User: What surface does this antibody Fv cover on its target, a bacterial Cro/C1-type HTH DNA-binding domain-containing protein?

Target: MTDVVALRKCIEDSGMTMVFISNKTGMLRETLYNRLSDKKSDFKASEIIKLSDVLGLSNKERDAIFFANESELNSRTEDEAKEVV

Starting Fv: VH: EVQLQESGPSLVKPSQTLSLTCSVTGDSITSKLWSWIRKFPGNKLEYMGYIYYDGDIFYHPSLKSRISITRDTSKNQHYLQLSSVTTEDTATYYCANNLWAYWGEGTLVTVSA VL: DIVLTQSPATLSVTPGDSVSLSCRASQSVQKKLHWYQQKSHESPRLLIKYASTLQSGIPSRFSGSGSGTDFTLSINSVETEDFGMYFCQQNEDDPITFGGGTKLEIK

Advisor: It covers the target's Gly15–Thr17 loop, the helices on either side, and patches around Arg29, Tyr33 and Asp53–Gly56. Numbering is sequential along each chain. All structures and outcomes here are computed predictions, not assay measurements.

User: With that Fv as the template, what does heavy-chain Y52F/L99F with light-chain E92L do?

Advisor: It underperforms in silico, and no reliable pose emerges. In the template, light-chain Glu92 in CDR-L3 forms a salt bridge with target Arg29 and a hydrogen bond to Tyr33. Leucine can make neither, a plausible cost, though the CDR-H2 and CDR-H3 substitutions may also contribute.

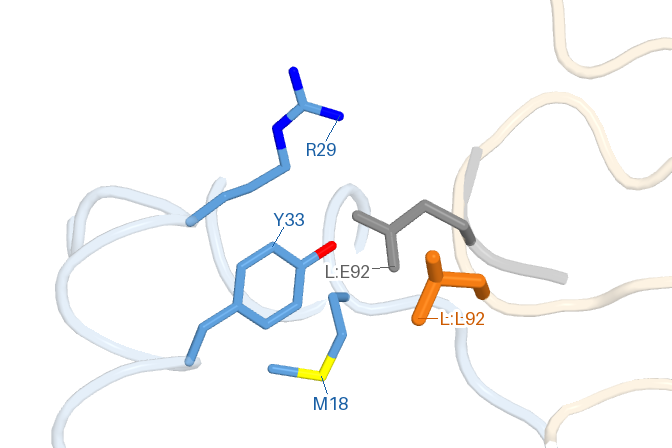
Light-chain E92L near target Met18, Arg29 and Tyr33, with the old side chain gray, the new one orange and target residues blue. Throughout, dashed lines are the polar contacts of just the one model drawn; a bond that most other predictions lack is treated as absent in the text.

User: And heavy-chain L33A/W100K?

Advisor: Predicted affinity decreases, again without a trustworthy pose. Heavy-chain Leu33 in CDR-H1 rests against target Met16, which alanine may be too short to reach. Heavy-chain Trp100 has no stable target contact but might support CDR-H3.

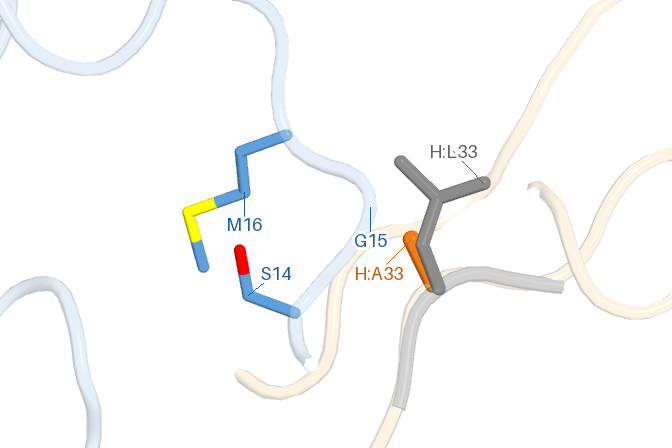
Heavy-chain L33A near target Ser14, Gly15 and Met16.

User: What about heavy-chain Y53H with light-chain K32R/N91S?

Advisor: This outperforms in silico and becomes the template. In CDR-L1, light-chain Arg32 keeps lysine's packing on target Met18 and adds a hydrogen bond to the Met16 backbone, a natural partner for its guanidinium group. In CDR-H2, heavy-chain His53 retains the bond to target Val54's backbone but gives up tyrosine's packing and its bond to Asp53. Light-chain position 91 only grazes the target either way. The arginine bond may help, but no substitution is isolated.

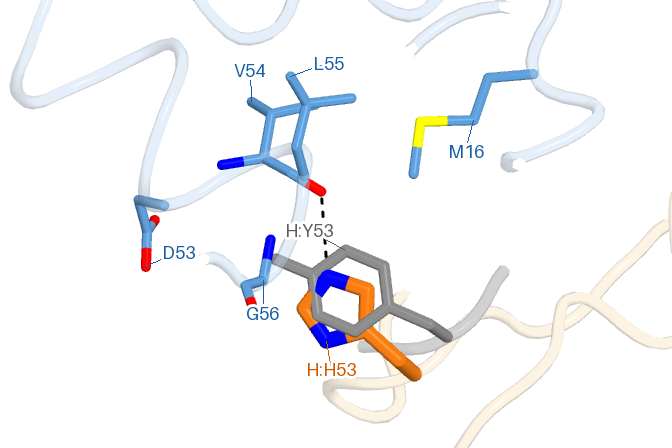
Heavy-chain Y53H near target Met16 and Asp53–Gly56.

User: How does light-chain Y50W/S91E fare?

Advisor: It is expected to be a much weaker binder. In CDR-L2, light-chain Tyr50 lies against target Glu12 and hydrogen-bonds to its backbone, whereas tryptophan hardly reaches it. Light-chain Glu91 brings a charge beside target Thr17 and Met18 with no partner, which may be costly. New polar contacts elsewhere do not compensate.

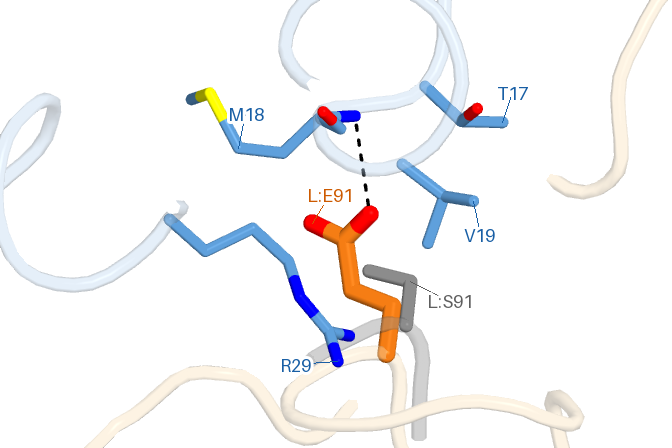
Light-chain S91E near target Thr17, Met18, Val19 and Arg29, with the old binder overlaid on the new pose.

User: And heavy-chain H53S with light-chain E92F?

Advisor: Predicted affinity decreases sharply, and the pose is too uncertain to read. Phenylalanine cannot reproduce light-chain Glu92's polar bonds to target Arg29 and Tyr33, and serine may fall short of the Val54 backbone that heavy-chain His53 reaches. Either could matter.

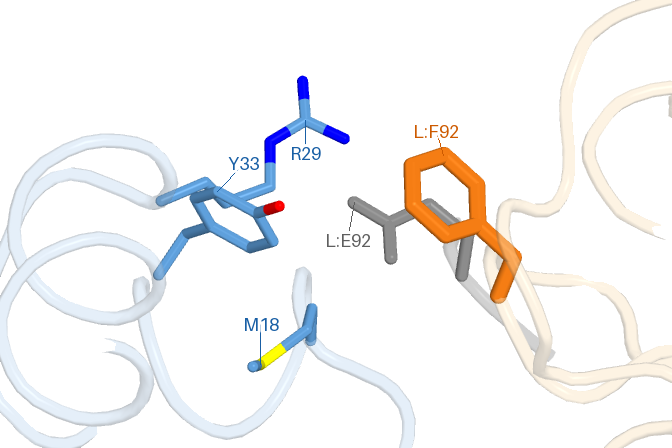
Light-chain E92F near target Met18, Arg29 and Tyr33.

User: What happens with heavy-chain Y50R and light-chain S91A?

Advisor: Predicted affinity is about unchanged, and the template stays. Old and new residues at both positions only brush the target around Thr17, so light-chain Ser91's hydroxyl seems dispensable. Heavy-chain His53 loses its bond to target Val54 without an evident net cost.

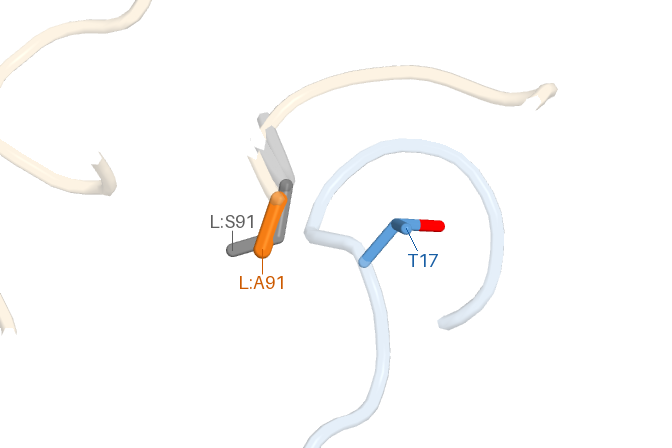
Light-chain S91A near target Thr17.

User: What about heavy-chain Y52V with light-chain Q30Y?

Advisor: The pair is expected to be a stronger binder and is carried forward. In CDR-H2, heavy-chain Val52 keeps tyrosine's contact with target Phe20 but leaves Met16. In CDR-L1, light-chain Tyr30 meets target Tyr33 as glutamine does, now with an aromatic ring. That may pack better, though the contacts do not settle which substitution helps.

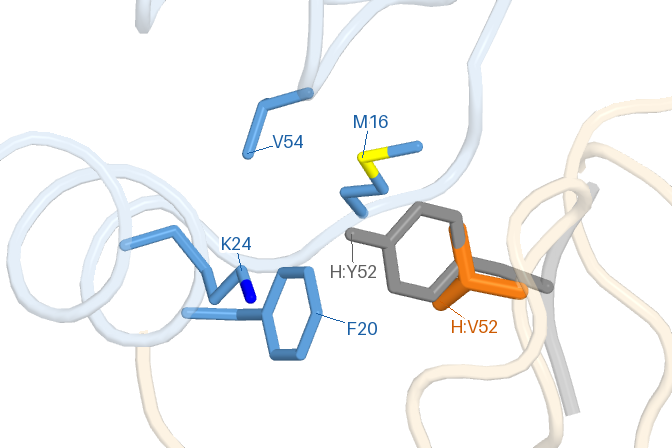
Heavy-chain Y52V near target Met16, Phe20, Lys24 and Val54.

User: And light-chain Y30H/D94L?

Advisor: That step underperforms badly in silico. Light-chain His30 still lies against target Tyr33. In CDR-L3, Leu94 keeps aspartate's packing on target Thr17 but cannot hydrogen-bond to it, and light-chain Glu92 loses its backbone bond to target Met18. Removing a polar anchor may loosen this loop.

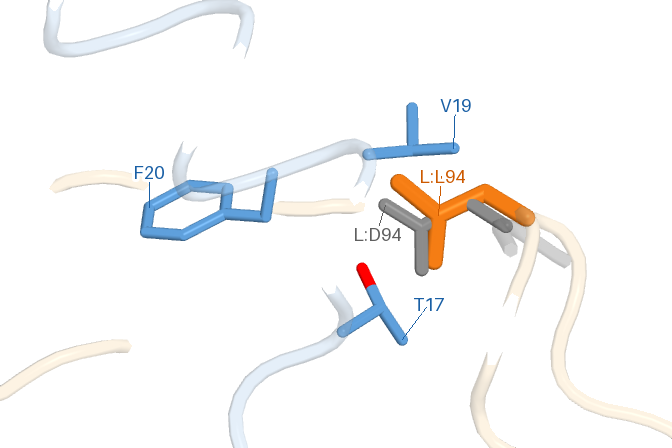
Light-chain D94L near target Thr17, Val19 and Phe20.

User: What if light-chain Y30H comes with heavy-chain N98E?

Advisor: It performs about level with the template in silico and is not kept. Light-chain His30 preserves the contact with target Tyr33, while heavy-chain Glu98 in CDR-H3 gives up asparagine's bond to the target Asp13 backbone. Histidine appears tolerated, which points to D94L as the likelier problem in the previous step.

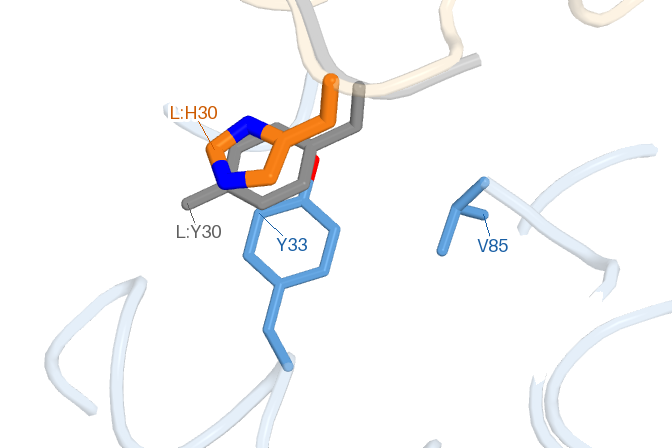
Light-chain Y30H with target Tyr33 and Val85.

User: How about heavy-chain Y50L/L99W with light-chain E92D?

Advisor: Predicted affinity decreases greatly. Heavy-chain Leu50 loses tyrosine's contact with target Phe20, and Trp99 touches only Asp13 where leucine also meets Glu12. Light-chain Asp92 retains the bonds to target Arg29, Tyr33 and the Met18–Val19 backbone, but no longer packs against Met18. Heavy-chain His53 also loses its bonds to target Val54 and Gly56, so the damage may be spread out.

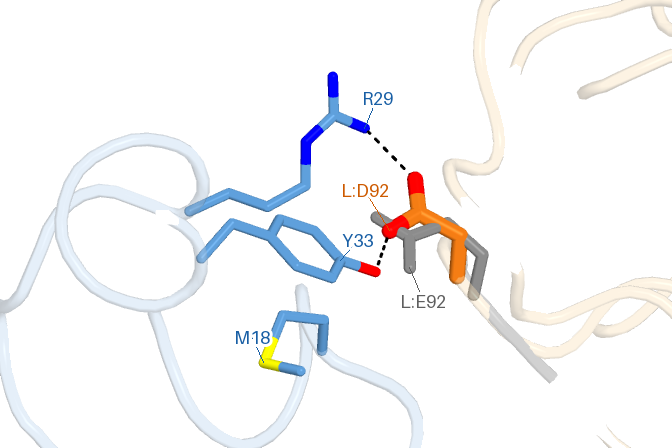
Light-chain E92D near target Met18, Arg29 and Tyr33.

User: And light-chain R32Y/E92D/I96L?

Advisor: A far weaker binder is expected. Light-chain Tyr32 packs against target Met18 and Tyr33 but lacks arginine's bond to the Met16 backbone. Light-chain Asp92 still pairs with target Arg29, yet the backbone bonds to Met18 and Val19 disappear. In CDR-L3, Leu96 touches target Thr17 as isoleucine does. The salt bridge seemingly cannot make up for the lost backbone bonds.

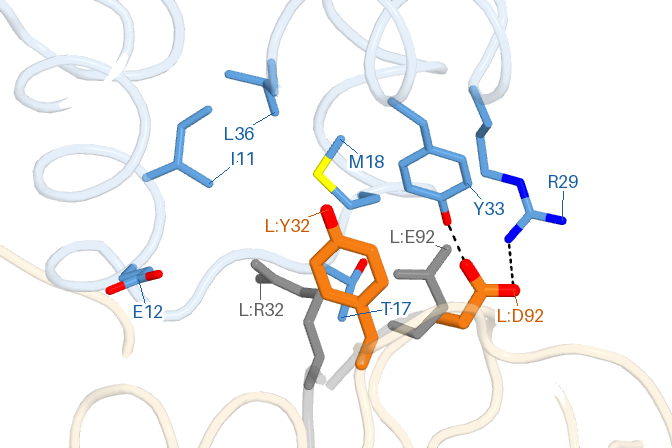
Light-chain E92D and R32Y with target Ile11, Glu12, Thr17, Met18, Arg29, Tyr33 and Leu36.

User: What about heavy-chain Y50R with light-chain Y50V/S91T?

Advisor: Predicted affinity increases, making this the new template. Light-chain Thr91 forms a backbone-to-backbone bond with target Met18, which serine only skims. Light-chain Val50 still touches target Glu12, without tyrosine's hydrogen bond, and heavy-chain Arg50 retains just a faint contact with Phe20. Target Asp13 gains a salt bridge to light-chain Lys49 and a backbone bond to heavy-chain Leu99. The smaller valine may allow closer seating, but the three substitutions share the result.

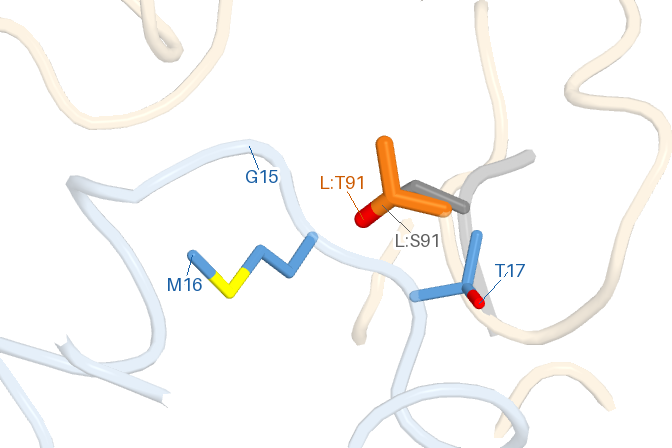
Light-chain S91T near target Gly15, Met16 and Thr17.

User: And heavy-chain K32R/H53G with light-chain T91N?

Advisor: It underperforms in silico. In this template, heavy-chain His53 bonds to the backbone of target Asp53, Val54 and Gly56, and Lys32 in CDR-H1 also bonds to Gly56. Neither glycine nor arginine holds a stable contact there. Light-chain Asn91 trades the target Met18 bond for bonds to the Gly15 and Met16 backbone. Releasing the Gly56 patch is a plausible cost.

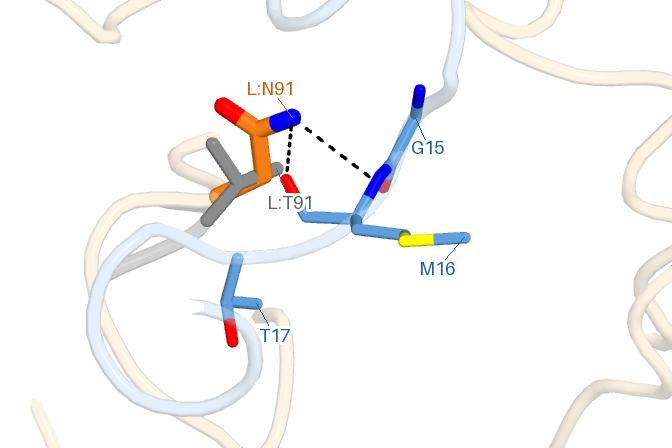
Light-chain T91N near target Gly15, Met16 and Thr17.

User: How does heavy-chain H53Q with light-chain Y30S/D93N do?

Advisor: It is expected to be a weaker binder. Heavy-chain Gln53 makes none of histidine's backbone bonds, and Lys32 lets go of target Gly56. Light-chain Ser30 and Asn93 keep their respective contacts with target Tyr33 and Val19. The clearest loss is at position 53, where a rigid ring may place hydrogen-bonding atoms better than a flexible amide.

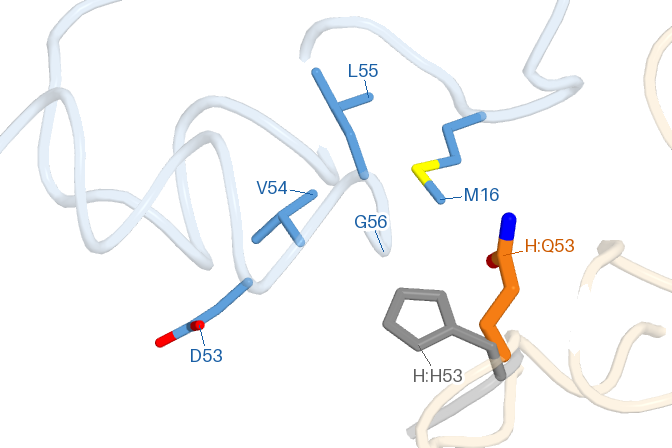
Heavy-chain H53Q near target Met16 and Asp53–Gly56.

User: And light-chain Y30M/T91H?

Advisor: Predicted affinity decreases. Light-chain Met30 still meets target Tyr33. Light-chain His91 packs against target Gly15 and Thr17 and bonds to the Gly15 backbone, but threonine's Met18 bond is gone, as are heavy-chain bonds to target Asp13 and Gly56. The bulkier ring may shift the Fv.

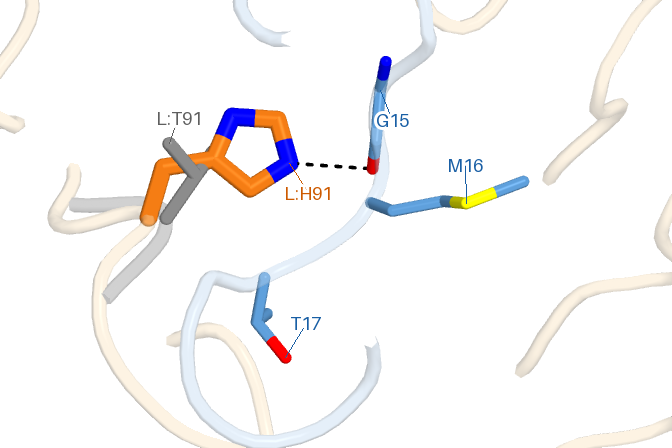
Light-chain T91H near target Gly15, Met16 and Thr17.

User: Which design comes out best overall?

Advisor: The one carrying heavy-chain Y50R/Y52V/Y53H and light-chain Q30Y/K32R/Y50V/N91T. It far outperforms the starting Fv in silico, with a confidently modelled interface.

Its sequence: VH: EVQLQESGPSLVKPSQTLSLTCSVTGDSITSKLWSWIRKFPGNKLEYMGRIVHDGDIFYHPSLKSRISITRDTSKNQHYLQLSSVTTEDTATYYCANNLWAYWGEGTLVTVSA VL: DIVLTQSPATLSVTPGDSVSLSCRASQSVYKRLHWYQQKSHESPRLLIKVASTLQSGIPSRFSGSGSGTDFTLSINSVETEDFGMYFCQQTEDDPITFGGGTKLEIK

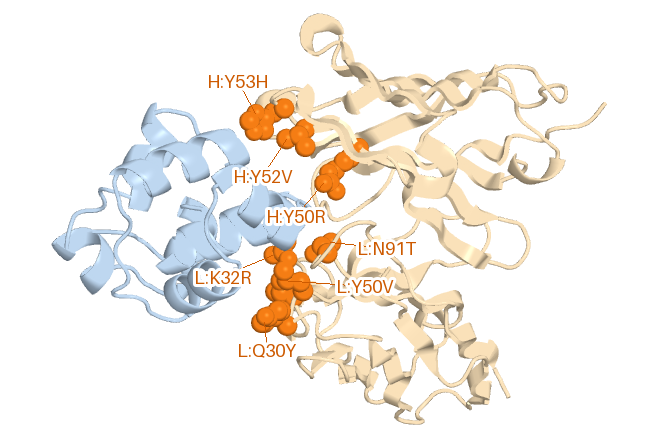
The whole final complex, with the target pale blue, the binder pale orange and side chains that differ from the start as orange spheres.

User: What does this target want from a binder?

Advisor: The predictions favor hydrogen bonds to its exposed backbone, with the caveat that every step combines substitutions. On the light chain, that means Arg32 reaching target Met16, and the backbones of Thr91 and Glu92 meeting Met18. Glutamate at 92 also engages target Arg29 and Tyr33, Asp94 bonds to Thr17, and Lys49 pairs with Asp13. A ring at light-chain 30 suits target Tyr33, and a compact valine fits at 50.

On the heavy chain, they favor His53 and Lys32 at the target's Asp53–Gly56 backbone, hydrophobic Leu33 and Val52 against Met16 and Phe20 respectively, Leu99 beside Asp13, and aspartates at 54 and 56 facing Lys24.

They disfavor designs with hydrophobic residues at light-chain 92 or 94, aspartate at 92, anything larger than threonine at 91, or serine, glycine or glutamine at heavy-chain 53.